Design review of a nanobody against a Corynebacterium TetR family regulator

The starting design was a 123-residue nanobody seated on a patch of helices and loops of its target, a TetR family transcriptional regulator from Corynebacterium. Nothing here was measured; every structure and outcome was computed.

Target sequence: MNAQQVHQATARNLTRDVTLYAEATDLVETVAAASVACVRRSTVVRRLSEGSLPFAGRIAWLEQQWEGLRLLRDCPLVPAPVRELLVVGTRRIAVALDRAHAGARWRDRHVTMPSMLTFRRHVTGLKDQGDVLGLTAQACVRLLCSGVGTGVTGADLSSRPVVELWDLLCSLVGDDEDLERLSEELSAGLLMVMQHGSDVCRIYQDSTPDESCAVTVATIRAALK

Starting nanobody: EVQLLESGGGEVQPGGSLRLSCAASGFAVSKARMSWYRQAPGKQREWVSIIINGVDMAYAESVKGRFTISRDNAKNTLYLQMSSLRAEDTAVYYCARNPSLRNIYSESSVDYWGQGTLVTVKP

Predicted starting complex, target first:
């Protein structure tokens, strides 16, 4: 490769870097909007708001949200700013779960849904590969979706730390393969979150509303304090 | 041309400290994903730490709490502060740039390597 060819290749790479960031930003904004819409329309959120998810089901839903965030929180490969948000999110959910369990231990005894077992294996695969991009993408989706679905972490969707998290994710895209991988991982992450809600709804089919549903939602939101 | 030049290696007693430097040229460290790797005698090169955009850091479990990655944007230099050194930390340490973060454990995630600097922790 002569000097002219090397110079031209370098110039094309710099132009591609700028367009890669723009494409990643568009992708992330699209997935964020889709995730909010999907979670808001999900059966588990509808049943929470209608009061047709029994108390045990509401607790199981929170436990899936906690476990999903915890798995990523405990991963050293997740960049520190992302892990800090995961720490806050897990703590807020744990306060609500501690109250719901009246001091009984739940962290090592909670029901694990089939889709959570799939997620655990997926996270293990990402960790074993050293896939920092994939782990960060999963964390972003879960922080967004947990907030929308529970009101515990997502009340801050427009907050500065959450906005900066998405910017960090976009900055991890270094080539066309990363962009494709990011798209795949964000989509898979949303699907797995939706599957957790579907599992809860399938297992807890009792649809009799009770007055504690409004209290449970208020308690979850109050745990953000 | 991209270049990475490590310095600061040497001999140290167990429990001692060293600071490695990596002077970068041809790109801005502030905009790059940068790592330290190490290769012990007879072993494969392994990932030690990464810094992303200068503020976001991760560490291999074996060095967490003992090593700190940092940068100086004005000097365009990456650092690895090593403390509480152990015999198993003996290795050639390499500065690296990672254009991709899909697999930081693979050398295929690195496009430029430094020459390496030897750290020896005497038993």
């Amino acid at each position: 490769m002569n000097a002219q060819q090397v110079h031209q290749a370098t110039a094309r790479n710099l132009t591609r870097d700028v367009t890669l960031y723009a494409e990643a930003t568009d992708l992330v904004e699209t997935v964020a909007a889709a995730s909010v819409a999907c979670v808001r329309r999900s059966t588990v959120v509808r049943r929470l708001s209608e009061g047709s998810l029994p108390f045990a089901g509401r607790i199981a839903w929170l436990e899936q949200q906690w476990e999903g965030l915890r798995l990523l929180r405990d991963c050293p490969l997740v960049p520190a700013p992302v892990r800090e948000l995961l720490v806050v999110g897990t703590r807020r959910i744990a306060v609500a779960l501690d109250r719901a369990h009246a001091g009984a231990r739940w962290r090592d005894r909670h029901v694990t849904m089939p889709s959570m077992l799939t997620f655990r294996r997926h996270v293990t695969g990402l960790k074993d590969q050293g896939d920092v991009l994939g782990l960060t993408a999963q964390a972003c989706v879960r922080l967004l979706c947990s907030g929308v679905g529970t009101g515990v972490t997502g009340a801050d969707l427009s907050s500065r730390p959450v906005v900066e998290l998405w910017d960090l994710l976009c900055s991890l895209v270094g080539d066309d393969e990363d962009l494709e991988r990011l798209s795949e991982e964000l989509s898979a992450g949303l699907l797995m979150v939706m599957q957790h809600g579907s599992d809860v709804c399938r297992i807890y089919q009792d649809s009799t509303p009770d007055e504690s549903c409004a209290v449970t939602v208020a308690t979850i939101r109050a745990a953000l304090k | 041309e991209v270049q990475l030049l490590e310095s600061g290696g040497g001999e140290v007693q167990p429990g001692g400290s060293l600071r490695l430097s990596c002077a970068a040229s041809g790109f801005a460290v502030s905009k790059a994903r940068m790592s330290w790797y190490r290769q012990a005698p007879g072993k494969q090169r392994e990932w030690v730490s990464i810094i992303i955009n200068g503020v976001d850091m991760a560490y291999a479990e074996s060095v967490k709490g003992r090593f700190t990655i940092s940068r100086d944007n004005a000097k365009n230099t990456l650092y690895l502060q090593m403390s509480s050194l152990r015999a198993e930390d003996t290795a050639v340490y390499y500065c690296a740039r990672n254009p991709s973060l899909r697999n930081i454990y693979s050398e295929s995630s690195v496009d430029y390597w430094g020459q390496g600097t030897l750290v020896t922790v005497k038993p």

Numbering runs sequentially along each chain, without an antibody scheme. In the binder's CDR3, Leu101 and Ile104 paired backbone to backbone with the target between Gly130 and Leu133, with Tyr105 alongside, while Ser100 and Arg102 faced an acidic patch formed by target Asp175, Glu177 and Asp178. Arg33 of CDR1 hydrogen-bonded to the backbone of target Ser171, and CDR2 touched target Leu77, Pro81, Leu168, Ser171 and Leu172. In the framework, Trp47 rested on target Leu77, and Lys64 lay near the like charge of target Arg83. Each mutant was built on, and compared with, the best design so far, called the parent.

1. Swapping Leu101 to Met in CDR3 was predicted to leave binding about unchanged. Like leucine, methionine made backbone hydrogen bonds with target Val132 and Leu133 and lay against target Val132 and Leu172. A flexible hydrophobic side chain of similar size apparently served equally well. The parent was kept.

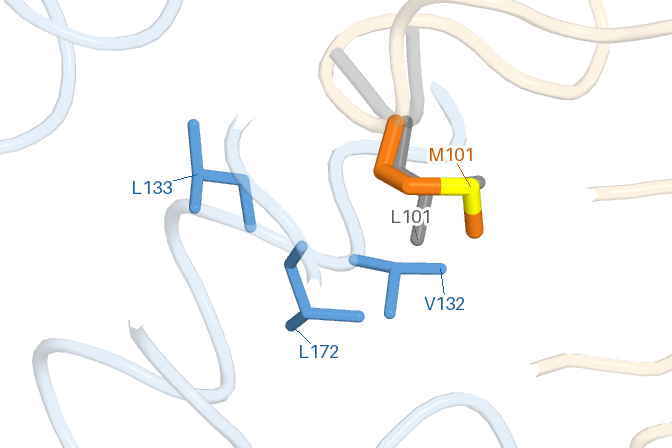
Leu101 to Met beside target Val132, Leu133 and Leu172, with the old side chain gray, the new one orange and target residues blue. In every panel, a dashed line is a polar contact in that particular model; the text follows the consensus of the predictions, so the two can differ.

2. By the model's reckoning, the Tyr105 to Asp mutant was a weaker binder than the parent. The CDR3 tyrosine had covered target Asp128, Gln129 and Gly130. The mutant could not be placed reliably, so any explanation is tentative, but aspartate would remove a broad ring and bring negative charge near target Asp128. Tyr105 stayed.

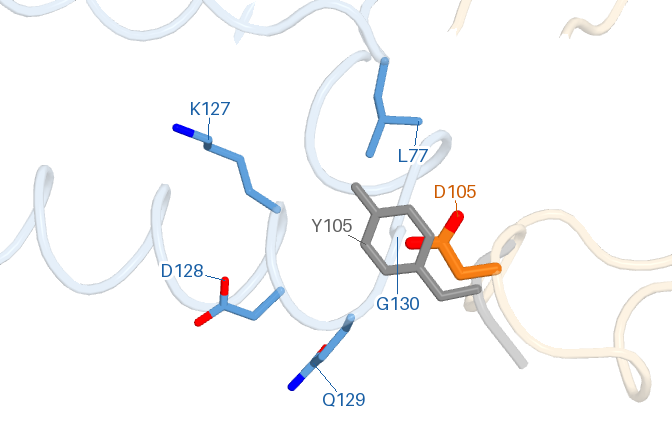
Tyr105 to Asp, with target Lys127, Asp128, Gln129 and Gly130.

3. Ala58 to Tyr, in CDR2, rendered predicted binding far stronger. Alanine had touched target Leu77, and tyrosine both lay against that residue and hydrogen-bonded to its backbone. Binder Asp56 gained contact with target Pro79 and a hydrogen bond to the backbone of target Ala80, while binder Trp47, Ile52 and Asn53 lost their respective interactions with target Leu77, Leu172 and Ser171. A ring probably fitted this nonpolar loop more fully than a methyl group could. This mutant became the parent.

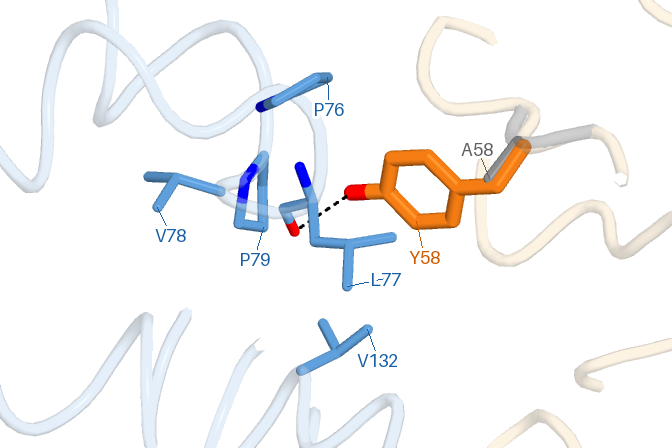
Ala58 to Tyr near target Pro76, Leu77, Val78 and Pro79, with the old binder laid onto the new pose.

4. Pro99 to Arg, in CDR3, appeared beneficial to binding in the model. Proline had only grazed target Gly174 and Asp178, whereas arginine settled against target Asp175, and binder Asn103 picked up contact with target Gln129. A long, positive side chain plausibly suited the acidic patch, although it formed no salt bridge in this mutant. Arg99 was carried forward.

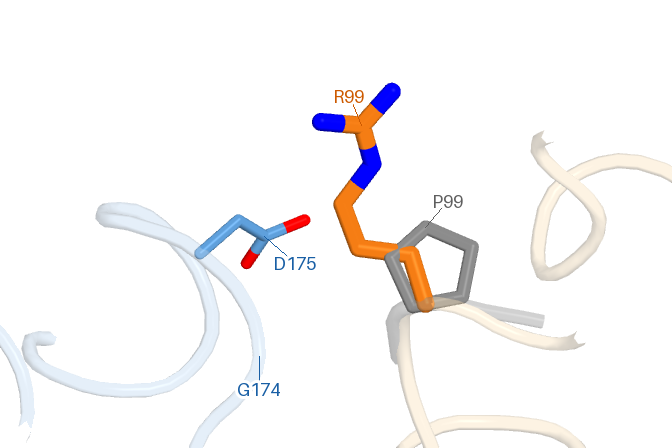
Pro99 to Arg beside target Gly174 and Asp175.

5. On this prediction, Arg99 to Thr would have made binding weaker. The contact with target Asp175 dwindled to a light brush against it and target Gly174 and Asp178, much as with proline. This supported the idea that the position needed reach, positive charge or both. The parent retained arginine.

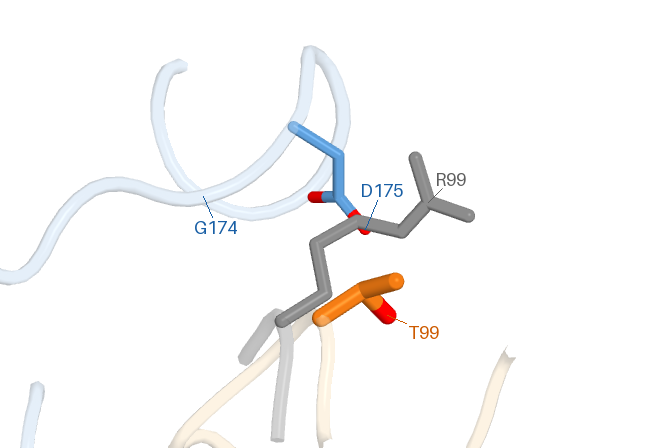
Arg99 to Thr, with target Gly174 and Asp175.

6. Against this target, Arg102 to Asn was computed to be unfavorable. The CDR3 arginine had formed salt bridges with target Asp175, Glu177 and Asp178, but the short, neutral asparagine hardly reached the surface. Binder Ser100 also lost its hydrogen bond to target Asp178. New contacts, including a salt bridge from binder Arg99 to target Glu177, evidently did not compensate, and the swap was dropped.

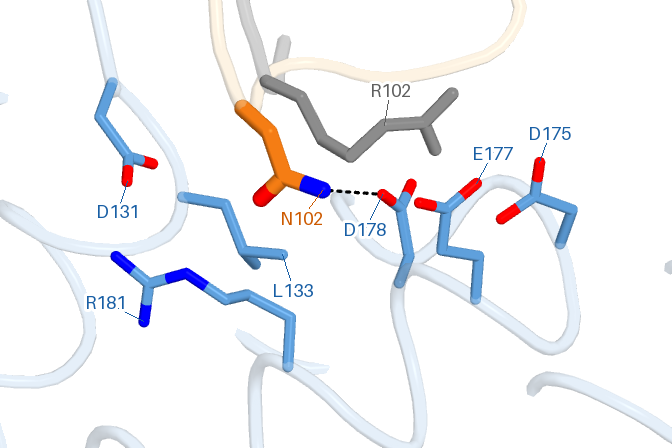
Arg102 to Asn among target Asp175, Glu177, Asp178 and Arg181.

7. Asn53 to Trp in CDR2, together with Asn103 to Gln in CDR3, was predicted to weaken binding. Asn53 had skimmed target Leu168, and tryptophan found no stable partner. Asn103 had rested on target Gln129, which glutamine only brushed. Elsewhere, binder Leu101 lost its packing against target Val132, and binder Arg102 its salt bridge to target Asp175. Neither swap could be blamed alone, and neither was kept.

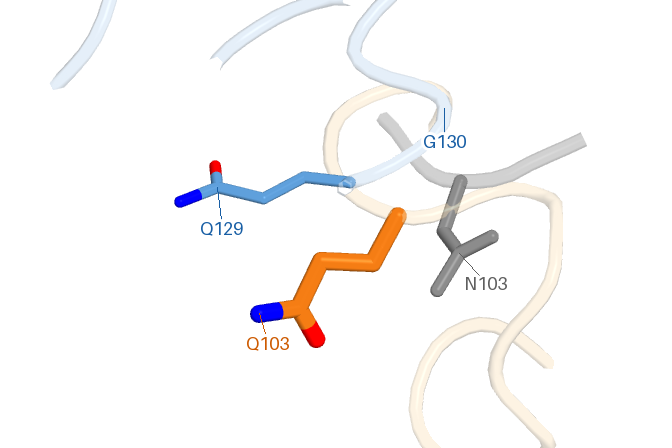
Asn103 to Gln beside target Gln129 and Gly130.

8. The mutant combining Asp56 to Glu in CDR2 with Ser100 to Asn in CDR3 was, by the model's reckoning, a weaker binder than the parent. Glutamate still touched target Pro79 but gave up the packing and hydrogen bond at target Ala80, and asparagine lost serine's hydrogen bond to target Asp178. Both longer side chains may have misplaced their polar groups, though their effects were not separated. The parent stood.

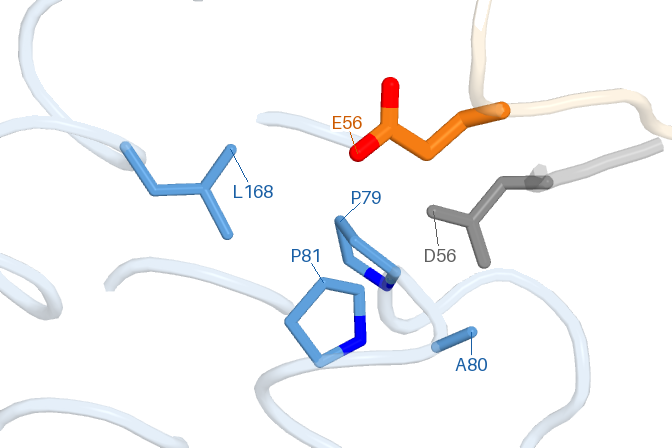
Asp56 to Glu, with target Pro79, Ala80, Pro81 and Leu168.

9. Ile104 to Leu, in CDR3, made the nanobody a far weaker predicted binder. Leucine preserved the backbone hydrogen bond with target Gly130 and the contact with target Val132, but no longer sat snugly against the glycine. Binder Asp56 also slipped off target Pro79. Since leucine and isoleucine are isomers, the large penalty suggested that the site demanded a particular shape as well as hydrophobicity. Ile104 remained.

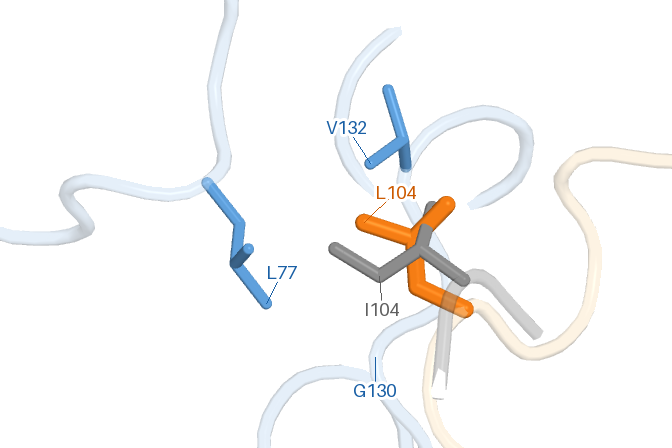
Ile104 to Leu near target Leu77, Gly130 and Val132.

10. Asn53 to Val with Asn103 to Phe appeared detrimental to computed binding. In CDR2, valine held no lasting contact where asparagine had grazed target Leu168; in CDR3, phenylalanine took over the contact with target Gln129. Binder Arg102 gained packing on target Asp131 and Leu133 but lost its salt bridge to target Asp175, and binder Leu101 stopped packing against target Val132. Those losses echoed mutant 7 and may explain the result, though the responsible swap was unclear. Both were discarded.

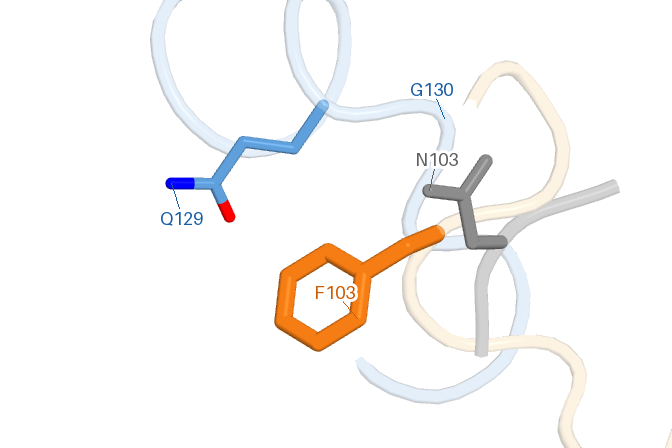
Asn103 to Phe, with target Gln129 and Gly130.

11. According to the prediction, Tyr58 to His made binding stronger. Histidine stayed against target Leu77 without tyrosine's hydrogen bond, and its CDR2 neighbor Ile52 gained contact with target Val132. That hydrogen bond therefore seemed dispensable. The smaller ring may have covered the leucine while letting CDR2 settle more comfortably. The His58 mutant became the parent.

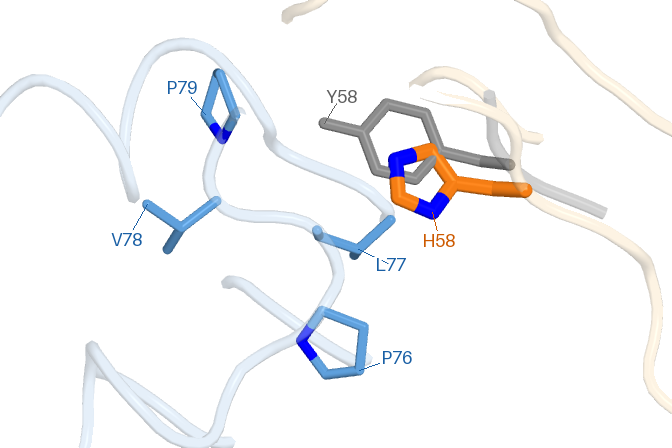
Tyr58 to His beside target Pro76, Leu77, Val78 and Pro79.

12. Ile104 to Val was computed to be strongly unfavorable for binding. Valine kept the backbone hydrogen bond and packing at target Gly130 but fell short of target Val132, which binder Ile52 also left. A new hydrogen bond from binder His58 to the backbone of target Pro76 did not rescue it. Of the side chains tried here, only isoleucine lay against both the glycine and the valine of the target, which probably explained its advantage. It was retained.

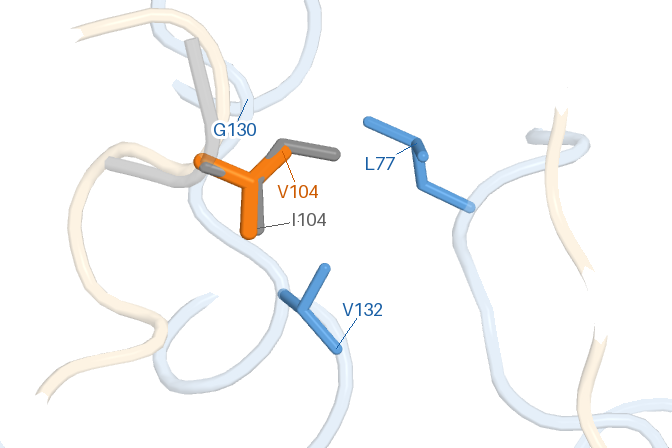
Ile104 to Val, with target Leu77, Gly130 and Val132.

13. Ser100 to Thr, in CDR3, was predicted to leave binding essentially as it was. Threonine also carries a hydroxyl, and it maintained the hydrogen bond to target Asp178, its extra methyl apparently tolerated. Binder Tyr105 gained packing against target Asp128, while binder Asp56 lost packing against target Ala80. The parent did not change.

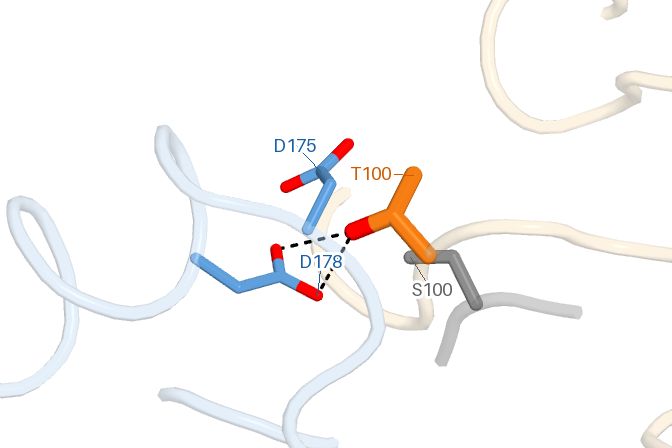
Ser100 to Thr near target Asp175 and Asp178.

14. By the model's reckoning, Asp56 to Arg with Leu101 to Phe gave a far weaker binder than the parent. Asp56 had held CDR2 against target Pro79 and Ala80, and Leu101 had tied CDR3 to target Val132, Leu133 and Leu172. No trustworthy arrangement emerged for the mutant, so contacts could not explain the drop. Charge reversal, crowding by the rigid ring or both were possible causes. Neither swap went forward.

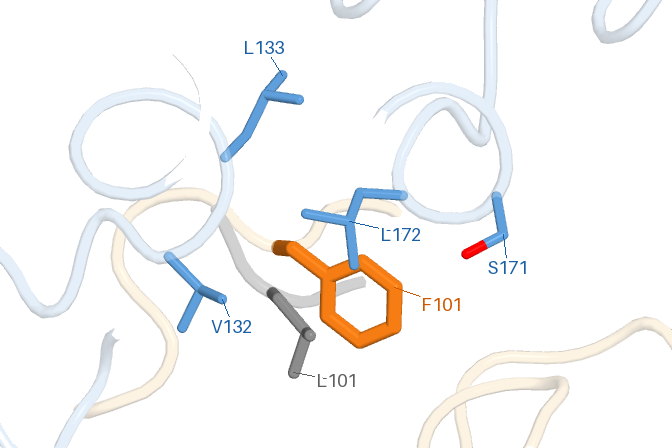
Leu101 to Phe among target Val132, Leu133, Ser171 and Leu172.

15. Arg33 to Trp in CDR1, paired with Ser100 to Thr in CDR3, rendered modelled binding stronger. Arginine's hydrogen bond to the backbone of target Ser171 gave way to an indole ring lying on target Leu172 and Gly174, although binder Leu101 lost contact with that leucine. Threonine again preserved the hydrogen bond to target Asp178. Because Thr100 alone had been neutral on the same parent, the gain most likely came from tryptophan covering nonpolar surface. Both swaps entered the parent.

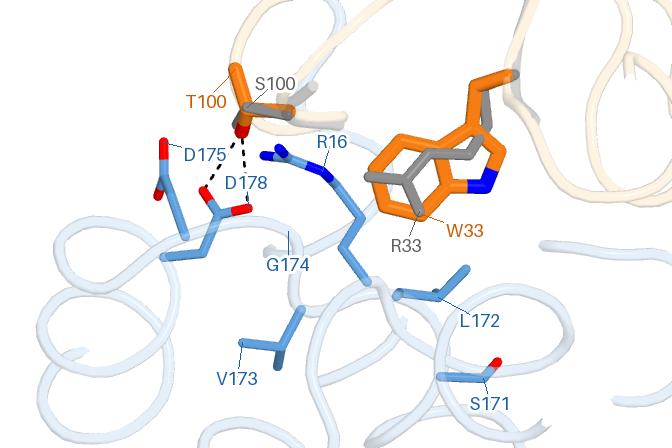
Arg33 to Trp and Ser100 to Thr near target Ser171, Leu172, Gly174 and Asp178, with the old binder laid onto the new pose.

16. Leu101 to Ile with Arg102 to Gly, both in CDR3, appeared severely detrimental to predicted binding. Leu101 had paired with the backbone of target Val132 and Leu133, and Arg102 had formed salt bridges to target Glu177 and Asp178 while leaning on target Leu133 and Arg181. The mutant's placement was too uncertain to read. Losing the arginine was a plausible cause, given mutant 6, but glycine's flexibility or isoleucine's branching could also have contributed. The parent was kept.

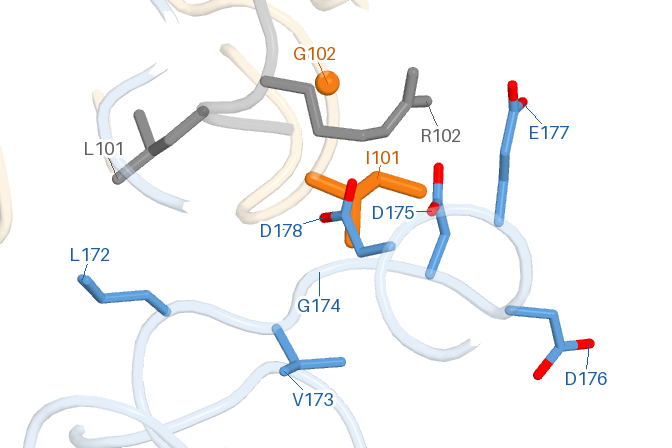
Leu101 to Ile and Arg102 to Gly beside target Leu172 through Asp178, with the mutant laid onto the parent's pose.

The best design overall was mutant 15, which differed from the start by Arg33 to Trp, Ala58 to His, Pro99 to Arg and Ser100 to Thr. It was predicted to bind far better than the starting nanobody, and its interface was modelled with confidence.

Final nanobody: EVQLLESGGGEVQPGGSLRLSCAASGFAVSKAWMSWYRQAPGKQREWVSIIINGVDMHYAESVKGRFTISRDNAKNTLYLQMSSLRAEDTAVYYCARNRTLRNIYSESSVDYWGQGTLVTVKP

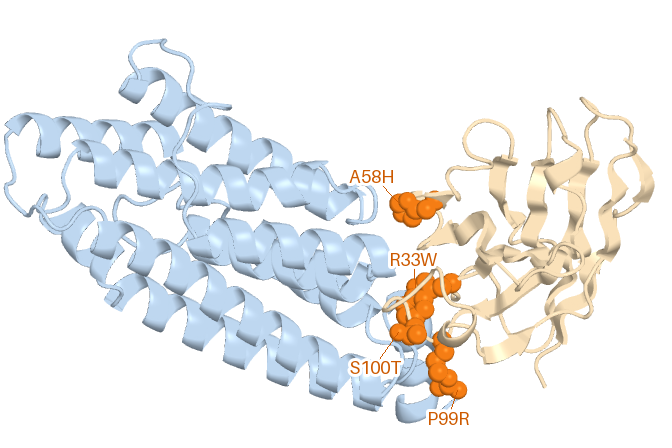
The whole final complex, with the target pale blue, the binder pale orange and side chains that differ from the start as orange spheres.

For this target, the predictions favored a CDR3 that paired with the target backbone from Gly130 to Leu133 and offered positive charge to the acidic patch. On the binder, that meant isoleucine at 104, leucine or methionine at 101, the ring of Tyr105, arginines at 99 and 102, and a small hydroxyl side chain, serine or threonine, at 100. Outside CDR3, they favored rings on nonpolar surface: tryptophan at 33 over target Leu172 and Gly174, and histidine, ahead of tyrosine, at 58 against target Leu77. Binder Asp56 supplied a hydrogen bond to the backbone of target Ala80.

The predictions argued against even conservative swaps of binder Ile104, short neutral side chains at 99 or 102, and aspartate at 105. Swaps at binder positions 53, 56 and 103, and phenylalanine or isoleucine at 101, fared poorly too, but were tried only in pairs, so their individual costs remained unknown.